# Minibinder design against an IS200-like transposase domain

The target is a transposase IS200-like domain-containing protein from Gammaproteobacteria.

Target sequence: MGRSRYTITEPEKPHFLTCTVVEWLPLFTRPVLVDILFNAWRYQQAHQGLLLFGYVVLENHLHFVAQAPALDKCVSSFKSFTARQIIEALENANAESTLERLRFVKPMHKTDRVYQVWQEGSHAELVWNEAVMRQKLDYIHHNPVKRGYVDVGSTGDTPALAIMRGSAV

Starting binder, 80 residues: RELSAREALARLERTMRSPKARRAVRELAEYVEAEGRRTGLADRLGARASRFPRTGDVNVSIYDRRTGEVLDSFVVLDRR

The predicted pose of the binder on its target:
Amino acid sequence: MGRSRYTITEPEKPHFLTCTVVEWLPLFTRPVLVDILFNAWRYQQAHQGLLLFGYVVLENHLHFVAQAPALDKCVSSFKSFTARQIIEALENANAESTLERLRFVKPMHKTDRVYQVWQEGSHAELVWNEAVMRQKLDYIHHNPVKRGYVDVGSTGDTPALAIMRGSAV
Amino acid sequence: RELSAREALARLERTMRSPKARRAVRELAEYVEAEGRRTGLADRLGARASRFPRTGDVNVSIYDRRTGEVLDSFVVLDRR
Repeated sequence: MGRSRYTITEPEKPHFLTCTVVEWLPLFTRPVLVDILFNAWRYQQAHQGLLLFGYVVLENHLHFVAQAPALDKCVSSFKSFTARQIIEALENANAESTLERLRFVKPMHKTDRVYQVWQEGSHAELVWNEAVMRQKLDYIHHNPVKRGYVDVGSTGDTPALAIMRGSAV
Repeated sequence: RELSAREALARLERTMRSPKARRAVRELAEYVEAEGRRTGLADRLGARASRFPRTGDVNVSIYDRRTGEVLDSFVVLDRR
């Protein structure tokens, strides 16, 4: 078993994509960080030919169904661009404990000035027909329900959960 | 010629303005080298870097040169 079992083999076709924050940190409870994600997608739709069919943003990861002429490069640049902006936003907010959790640490020594936001690897599943597209968009639409988040004592409403989906079909 | 991750990170180190950022890139290069040996990918690893114009900070992507897959990425701060 390697790092990631999913790769983008047909980059021009739609894929179901997952991006997960390192250590599953709940970054997206902060609205300013969710805005960074949306701004990146808007840029890619305007300049990189991104077609965004649907998305859900959860507190510590996201799913989206998208297509682009070079989707693998779009996903790579999305991750790198948003990671840089997220670090800057957390610095501006003096989020020291969160930044420390994002600091790159390896067995031999702590690496000053180096950070990671996204878990390494690629997590993409090919969407090869309309039935699979519908299945993935339905999954995105119902993600919070499948997590058992609906509880009598909780409305479950963080700002990230309030904007966690968009319809594409 | 497409550079190996070792060569690309050595070049990146020389472009960093801050002494601490140069050390950070060198330490990152040591980590990438060790991971390449551990995973058996050493000869296939490439690195790309892009500088953010406003701050001078750098995104570093490590990728498999054979497949083009980005395997890992890092944010390196290059502030005075």

All structures and all effects on binding described here were computed from structure-based predictions; none was measured.

## 1. Phe52→Arg / Leu71→Trp / Phe74→Tyr / Asp78→Glu

The first candidate made four swaps in the starting design, the first incumbent. Phe52, on strand 1 of the binder, packed against the target's Arg84. On strand 3, Leu71 made only light contact with the target's Arg3, Glu120 and Gly121, while Phe74 sat against its Phe104, Val114 and Gln116. Asp78, in the loop near the binder's end, lightly touched Arg113.

The modelled interface deteriorated, and the incumbent stayed. The model gave no dependable placement for the new side chains, so their contacts can't be read. One possible reason is that Arg52 would bring a positive charge towards the target's Arg84, but the four swaps can't be separated.

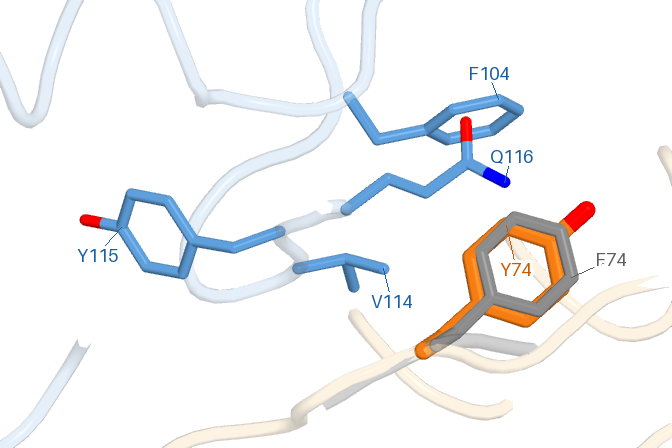
Close-up of Phe74→Tyr with the target's Phe104, Val114, Tyr115 and Gln116; the old side chain is gray, the new one orange and the target's residues blue. Dashes in these pictures mark polar contacts in a single prediction; some don't hold up in repeat predictions, and the text doesn't count them.

## 2. Phe74→Thr / Leu77→His

Phe74 again packed on the target's Phe104, Val114 and Gln116. Leu77, in the loop after strand 3, packed on Arg113 and Tyr115 and made backbone hydrogen bonds with Arg113.

By the model, this candidate was much less likely to bind than the incumbent, which was kept. Its pose was too uncertain to show what Thr74 or His77 touched. Thr is smaller than Phe and has no aromatic ring, so lost packing at position 74 is a plausible cause, though His77 may have contributed.

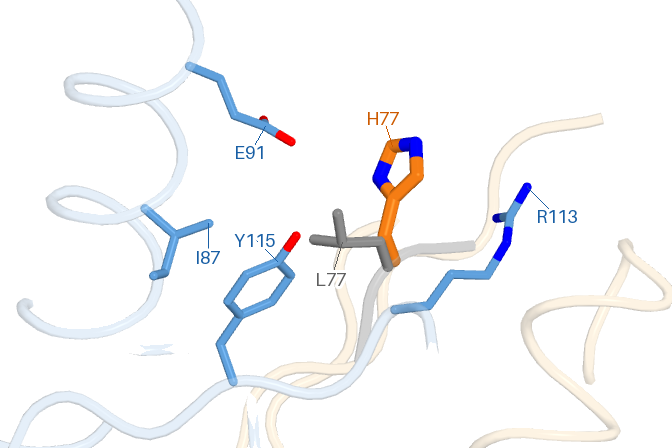
Close-up of Leu77→His, the variant laid onto the earlier design's pose, with the target's Ile87, Glu91, Arg113 and Tyr115.

## 3. Glu27→Asp / Phe52→Trp / Val75→Arg / Leu77→Ile

Glu27, on helix 2, made slight contact with the target's Lys110 and Thr111, and Phe52 packed on Arg84. Val75, on strand 3, packed on Ala83 and Arg84 while its backbone paired with that of Tyr115. Leu77 held Arg113 and Tyr115 as before.

Predicted affinity was far lower, and all four swaps were dropped. No reliable pose emerged, so the new contacts remain unknown. Arg75 would probably have set a positive charge near the target's Arg84, where a small greasy side chain had been, but the other swaps may share the blame.

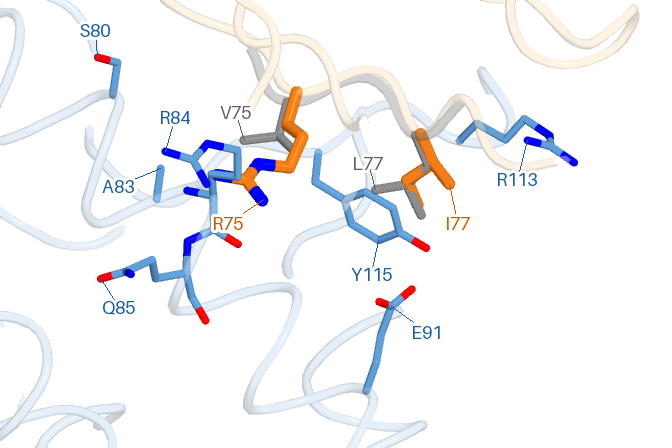
Close-up of Val75→Arg and Leu77→Ile, the variant laid onto the earlier design's pose, with the target's Ser80, Ala83, Arg84, Gln85, Glu91, Arg113 and Tyr115.

## 4. Lys20→Tyr / Val70→Glu

Lys20, on helix 2, packed against the target's Arg113. Val70, in the loop before strand 3, made only passing contact with Ser76 and Gly121.

Computed binding went up by a large margin, and this candidate became the incumbent, with both swaps carried forward. Tyr20 still packed on Arg113, and Glu70 gained a hydrogen bond to the target's Ser76. Tyr20 probably helped by removing a positive charge from beside Arg113, but the gain can't be divided between the two swaps.

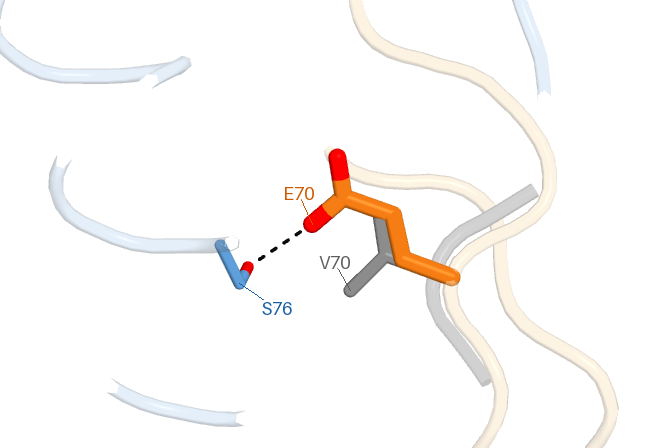
Close-up of Val70→Glu with the target's Ser76.

## 5. Glu69→Gln / Arg79→Thr

Glu69, in the same loop as Glu70, packed on the target's Thr7. Arg79, near the binder's end, formed a salt bridge with Glu91 and a backbone hydrogen bond to Arg113.

The model rated this candidate far less likely to bind, and the incumbent stayed. Gln69 kept its contact with Thr7, but Thr79 held nothing steadily. The neighboring Arg80 took up a salt bridge with Glu91, yet it also came close to the target's Arg84, which has the same charge. Uncharged Thr79 can't form the original salt bridge, which may explain much of the loss, though Gln69 wasn't tested alone.

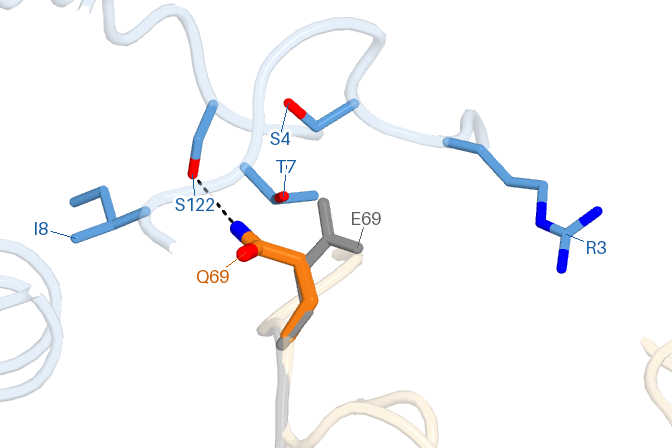
Close-up of Glu69→Gln with the target's Arg3, Ser4, Thr7, Ile8 and Ser122.

## 6. Glu27→Arg / Ser50→Thr / Ser73→Asn

In the incumbent's pose, Glu27 packed on the target's His109. Ser50, on strand 1, had no lasting contact. Ser73, on strand 3, gave a backbone hydrogen bond to Gln116.

The modelled interface improved clearly, and all three swaps joined the incumbent. Arg27 packed on Met108 and His109 and formed a salt bridge with Asp112. Thr50 still touched nothing steadily, and Asn73 kept the backbone bond. Elsewhere on helix 2, Ala24 came to rest on Asp112, and Tyr31 gained a hydrogen bond to the backbone of Met1 and packing on Pro107. Tyr20 lost its contact with Arg113. The opposite charges of Arg27 and the target's Asp112 offer a likely reason for the gain, although the swaps came as a set.

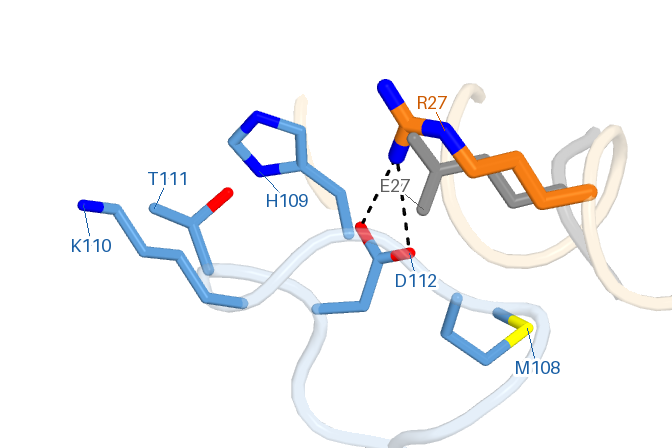
Close-up of Glu27→Arg with the target's Met108, His109, Lys110, Thr111 and Asp112.

## 7. Val32→Ile / Glu69→Ile / Val75→Ala / Leu77→Asp

Val32, on helix 2, packed on the target's Met1. Glu69 packed on Thr7 and now also made a hydrogen bond to the backbone of Ser4. Val75 lay on Ala83 and Arg84, and Leu77 on Arg113 and Tyr115, both with backbone pairing to the target.

Predicted affinity dropped sharply, so none of the swaps was kept. The model settled on no trustworthy pose. Ala75 is smaller than Val and would have less surface to pack on Ala83 and Arg84; that may have hurt, but any of the other three could have done so too.

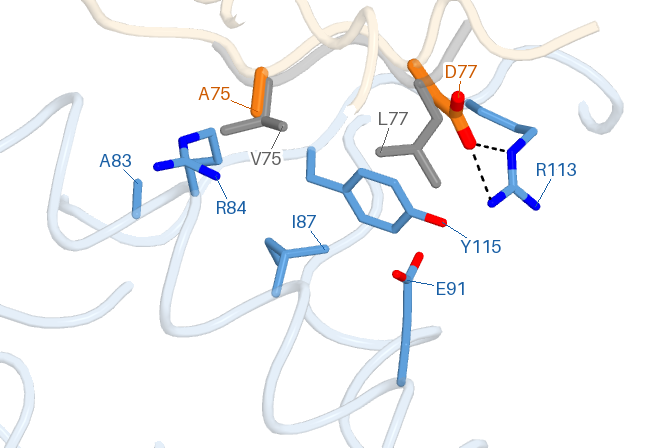
Close-up of Val75→Ala and Leu77→Asp with the target's Ala83, Arg84, Ile87, Glu91, Arg113 and Tyr115.

## 8. Asp57→Glu / Glu70→Val / Val76→Ala

Asp57, on strand 2, lightly touched the target's Arg84. Glu70 packed on Ser76 and hydrogen-bonded to it, and Val76, on strand 3, packed on Val114.

Computed binding fell a long way, and the incumbent held its place. The binder settled in a different pose. There, Glu57 reached Ser122 and His123 with hydrogen bonds, Val70 had no lasting contact, and Ala76 only skimmed Trp24 and Gln119. Val70 restored the starting residue, which can't make Glu70's side-chain hydrogen bond; this may have mattered, but the shifted pose makes it hard to assign a cause.

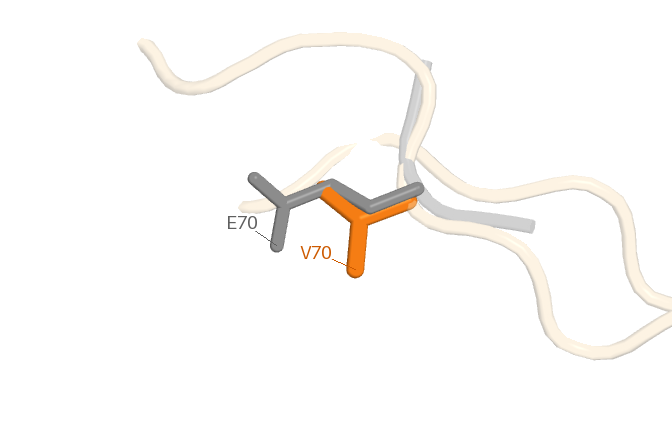
Close-up of Glu70→Val, the old binder laid onto the new pose, where no target residue is close enough to be drawn.

## 9. Leu71→His / Val75→Tyr / Leu77→Tyr

Leu71 now packed on the target's Met1 and paired through its backbone with Gly121. Val75 packed on Ala83 and Arg84, and Leu77 on Arg113 and Tyr115.

This candidate was much less likely to bind, by the model, and was set aside. All three backbone pairings survived. His71 lost Met1, while Tyr75 exchanged Ala83 for Ile87. Tyr77 added packing on Ile87 and a hydrogen bond to Glu91. On helix 2, however, Arg27 lost its salt bridge with Asp112 and Tyr31 its bond to the Met1 backbone. The larger side chains on strand 3 and in the next loop seem to have come at the helix's expense.

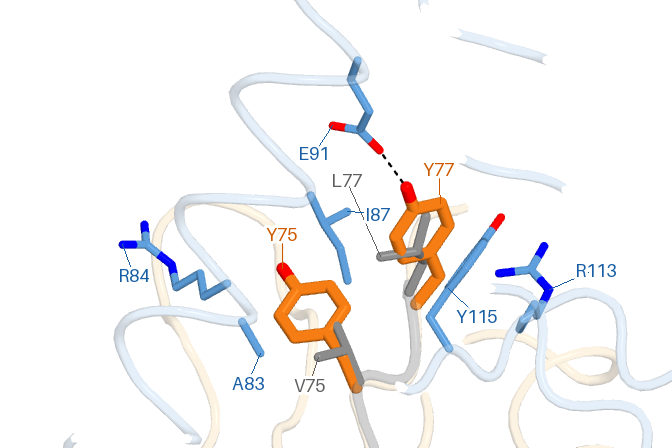
Close-up of Val75→Tyr and Leu77→Tyr with the target's Ala83, Arg84, Ile87, Glu91, Arg113 and Tyr115.

## 10. Leu28→Ile / Phe52→Asp / Leu71→Ile / Leu77→Asn

Leu28, on helix 2, lightly touched the target's Phe104 and Met108. Phe52 packed on Arg84, Leu71 on Met1, and Leu77 on Arg113 and Tyr115.

The modelled interface deteriorated badly, and the incumbent remained unchanged. Ile28 packed on Val114, and Ile71 kept both the Met1 contact and the pairing with Gly121. Asn77 held Arg113 but lost Tyr115. Asp52 ended up near the target's Glu88, and this meeting of like charges is a reasonable suspect. Glu69 also lost its bond to the Ser4 backbone, so the cause stays open.

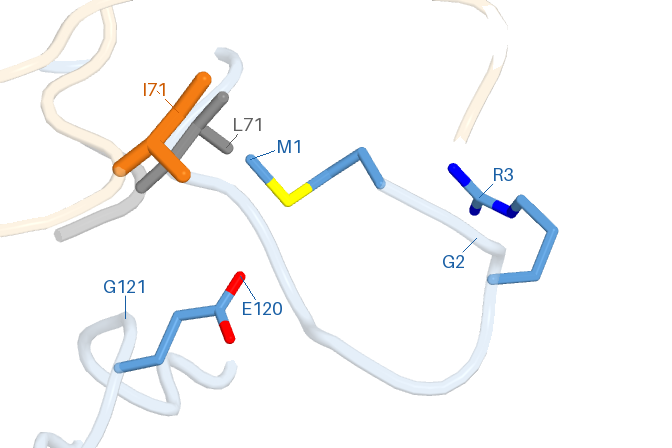
Close-up of Leu71→Ile with the target's Met1, Gly2, Arg3, Glu120 and Gly121.

## 11. Asp57→Arg / Glu70→Gln / Asn73→Ile

Asp57 barely reached the target's Arg84, Glu70 held Ser76, and Asn73 gave its backbone hydrogen bond to Gln116.

Predicted affinity was lower, though not drastically, and the swaps were not adopted. Arg57 gained a salt bridge with Glu91, and Gln70 made hydrogen bonds to Ser80 and to the backbone of Ser76. Ile73 packed on Ser80 but lost the bond to Gln116. Arg54, in the loop between strands 1 and 2, gave up its salt bridge with Glu88, and Val75 no longer packed on Arg84. With gains and losses this mixed, the contacts don't settle the reason.

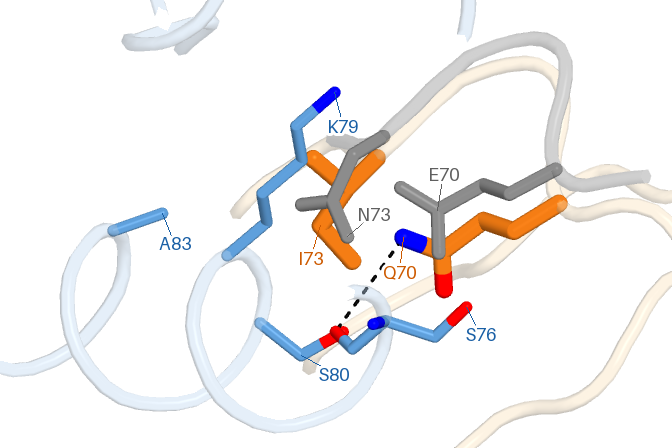
Close-up of Glu70→Gln and Asn73→Ile with the target's Ser76, Lys79, Ser80 and Ala83.

## 12. Arg54→Asn / Asp72→Tyr / Leu77→Trp

Arg54 formed a salt bridge with the target's Glu88. Asp72, on strand 3, hydrogen-bonded to Gln116 and packed on Met1, despite lying close to the like-charged Glu120. Leu77 packed on Arg113 and Tyr115.

Computed binding went down by a plain margin, leaving the incumbent as it was. Asn54 had no steady contact. Tyr72 packed on Glu120 but lost Gln116 and Met1. Trp77 spread over Ile87, Glu91, Arg113 and Tyr115 and kept its backbone pairing. That broader packing apparently didn't repay what was lost elsewhere, though no single swap can be blamed.

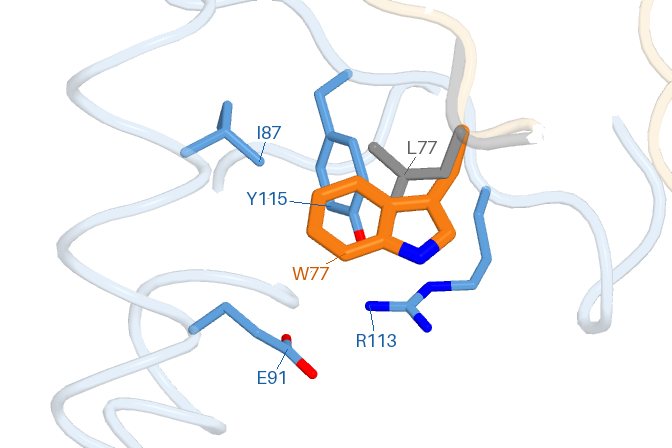
Close-up of Leu77→Trp with the target's Ile87, Glu91, Arg113 and Tyr115.

## 13. Ala8→Lys / Leu45→Val / Thr55→Ser / Gly68→Arg

Ala8, on helix 1, and Gly68, in the loop after strand 2, had no lasting contact with the target. Leu45, on strand 1, packed on Met1, and Thr55, in the loop between strands 1 and 2, brushed Glu88.

By the model, this candidate was more likely to bind, and it became the incumbent with all four swaps. Lys8 and Arg68 still touched nothing steadily, Val45 stayed on Met1, and Ser55 made slight contact with Arg84. Several contacts actually disappeared, including the Arg54 salt bridge with Glu88 and Asn73's backbone bond to Gln116. The contacts therefore don't explain the gain.

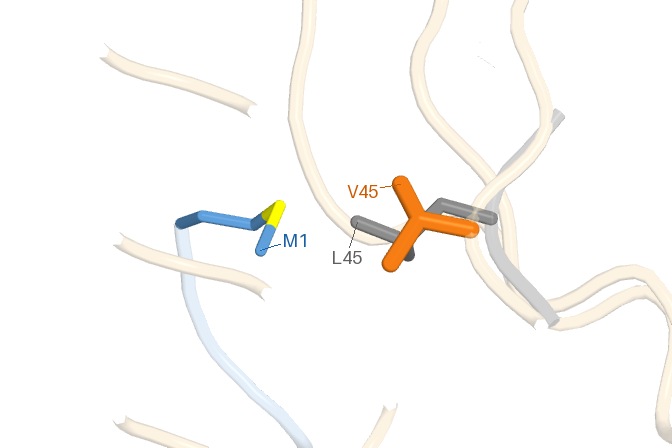
Close-up of Leu45→Val with the target's Met1.

## 14. Tyr20→Lys / Thr39→Arg

Tyr20 now packed on the target's Thr111. Thr39, at the far end of helix 2, lightly touched Met1 and Arg3.

The modelled interface was far poorer, and both swaps were rejected. Lys20 moved onto Arg113, while Arg39 formed a salt bridge with Glu120. Ala24 lost its packing on Asp112, and Arg27 its salt bridge there. Lys20 and the target's Arg113 are both positive, a likely source of trouble that the new Arg39 salt bridge didn't offset.

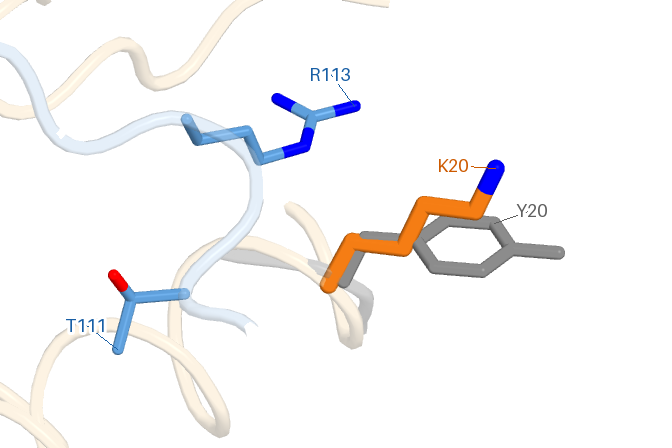
Close-up of Tyr20→Lys with the target's Thr111 and Arg113.

## 15. Leu28→Met / Tyr31→Arg / Phe52→Leu / Phe74→Leu

Leu28 packed on the target's Phe104. Tyr31 packed on Phe104 and Pro107 and hydrogen-bonded to the backbone of Met1. Phe52 lay on Phe81 and Arg84, and Phe74 on Phe104, Val114 and Gln116.

Predicted affinity was very much lower, and the incumbent was retained. The pose was too unsure for any new contact to be trusted. Three aromatic side chains were lost at once, which probably weakened the packing, but the share of each swap is unknown.

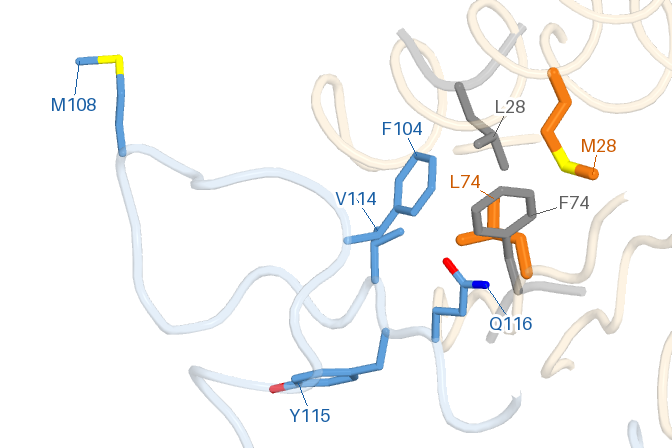
Close-up of Phe74→Leu and Leu28→Met with the target's Phe104, Met108, Val114, Tyr115 and Gln116.

## 16. Tyr20→Lys / Arg48→Asn

Tyr20 packed on the target's Thr111, and Arg48, on strand 1, slightly touched Ser76.

Once more, computed binding went down steeply, and neither swap was kept. Lys20 again packed on Arg113, and Asn48 had no steady contact. Arg27 lost both Met108 and its salt bridge with Asp112, and Ala24 lost Asp112. Lys20 had now failed with two different partners, which strengthens the case that a positive charge suits this spot poorly, without isolating it.

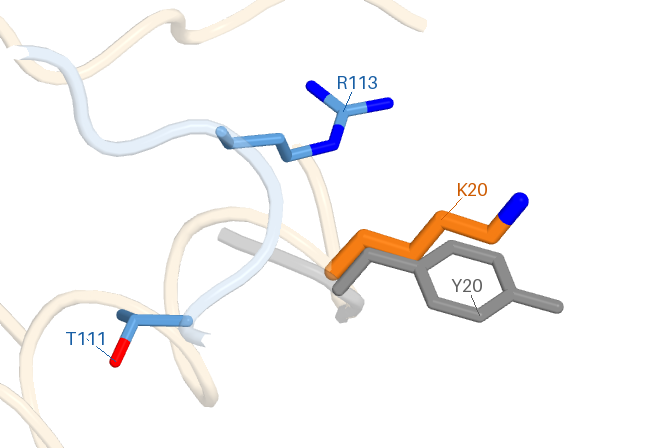
Close-up of Tyr20→Lys with the target's Thr111 and Arg113.

## 17. Leu28→Ile / Arg48→Glu

Leu28 packed on the target's Phe104, and Arg48 made its faint contact with Ser76.

The candidate was far less likely to bind, by the model, so the incumbent stood. Ile28 packed on Met108 instead of Phe104, and Glu48 touched nothing steadily. On strand 3, Leu71 lost its backbone pairing with Gly121 and Val75 its packing on Arg84. Ile is as greasy as Leu but differently shaped, which may explain the lost Phe104 contact; Glu48's part is unclear.

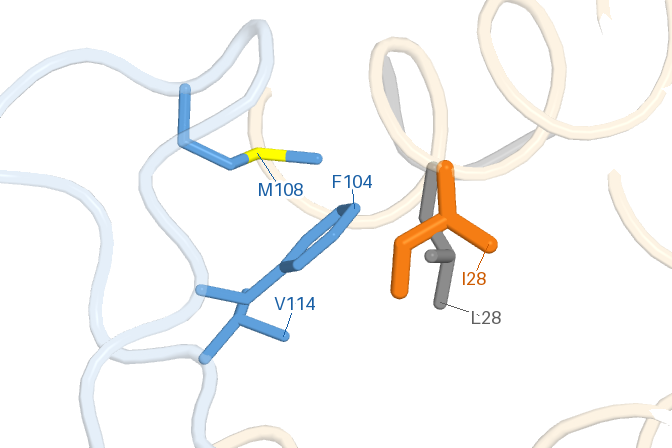
Close-up of Leu28→Ile with the target's Phe104, Met108 and Val114.

## The best design

The best design was the candidate from trial 13. It carried nine swaps relative to the start: Ala8→Lys, Lys20→Tyr, Glu27→Arg, Leu45→Val, Ser50→Thr, Thr55→Ser, Gly68→Arg, Val70→Glu and Ser73→Asn. Its predicted affinity was far higher than that of the starting design, and its modelled interface was confident.

Final binder: RELSAREKLARLERTMRSPYARRAVRRLAEYVEAEGRRTGLADRVGARATRFPRSGDVNVSIYDRRTREELDNFVVLDRR

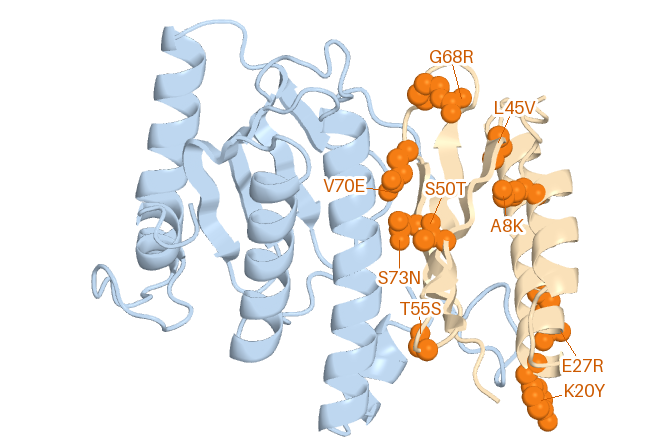
The whole final complex, with the target in pale blue, the binder in pale orange and the side chains that differ from the start as orange spheres.

## What this target wants from a binder

The predictions favor a greasy strand 3 and following loop, with Phe74 against the target's Phe104 and Val114, Val75 on Ala83 and Arg84, and Leu77 on Arg113 and Tyr115. Every replacement tried at these positions, whether smaller, larger, polar or charged, was in a candidate that lost ground. The same holds for Leu71 on Met1, Leu28 on Phe104 and Phe52 on Phe81 and Arg84. These swaps always came in company, so the pattern is suggestive rather than proven.

On helix 2, the model favors an uncharged aromatic at position 20, near Thr111 and Arg113, and a positive side chain at 27 to meet Asp112. Tyr31 is worth keeping for Phe104, Pro107 and the Met1 backbone, though only one replacement was tried.

At the edges, charge matters. Glu70 suits Ser76 and Lys79, Arg79 pairs with Glu91, and Glu69 reaches the Ser4 backbone. Candidates that neutralized any of these were predicted to bind less well, again alongside other swaps.

The predictions advise against adding positive charge beside Arg84 or Arg113, or negative charge beside Glu88. They also caution against judging a swap by its new contacts alone: Tyr77 and Trp77 both touched more of the target in candidates that scored lower, while the swaps at 8, 45, 55 and 68 came with a gain the contacts don't explain.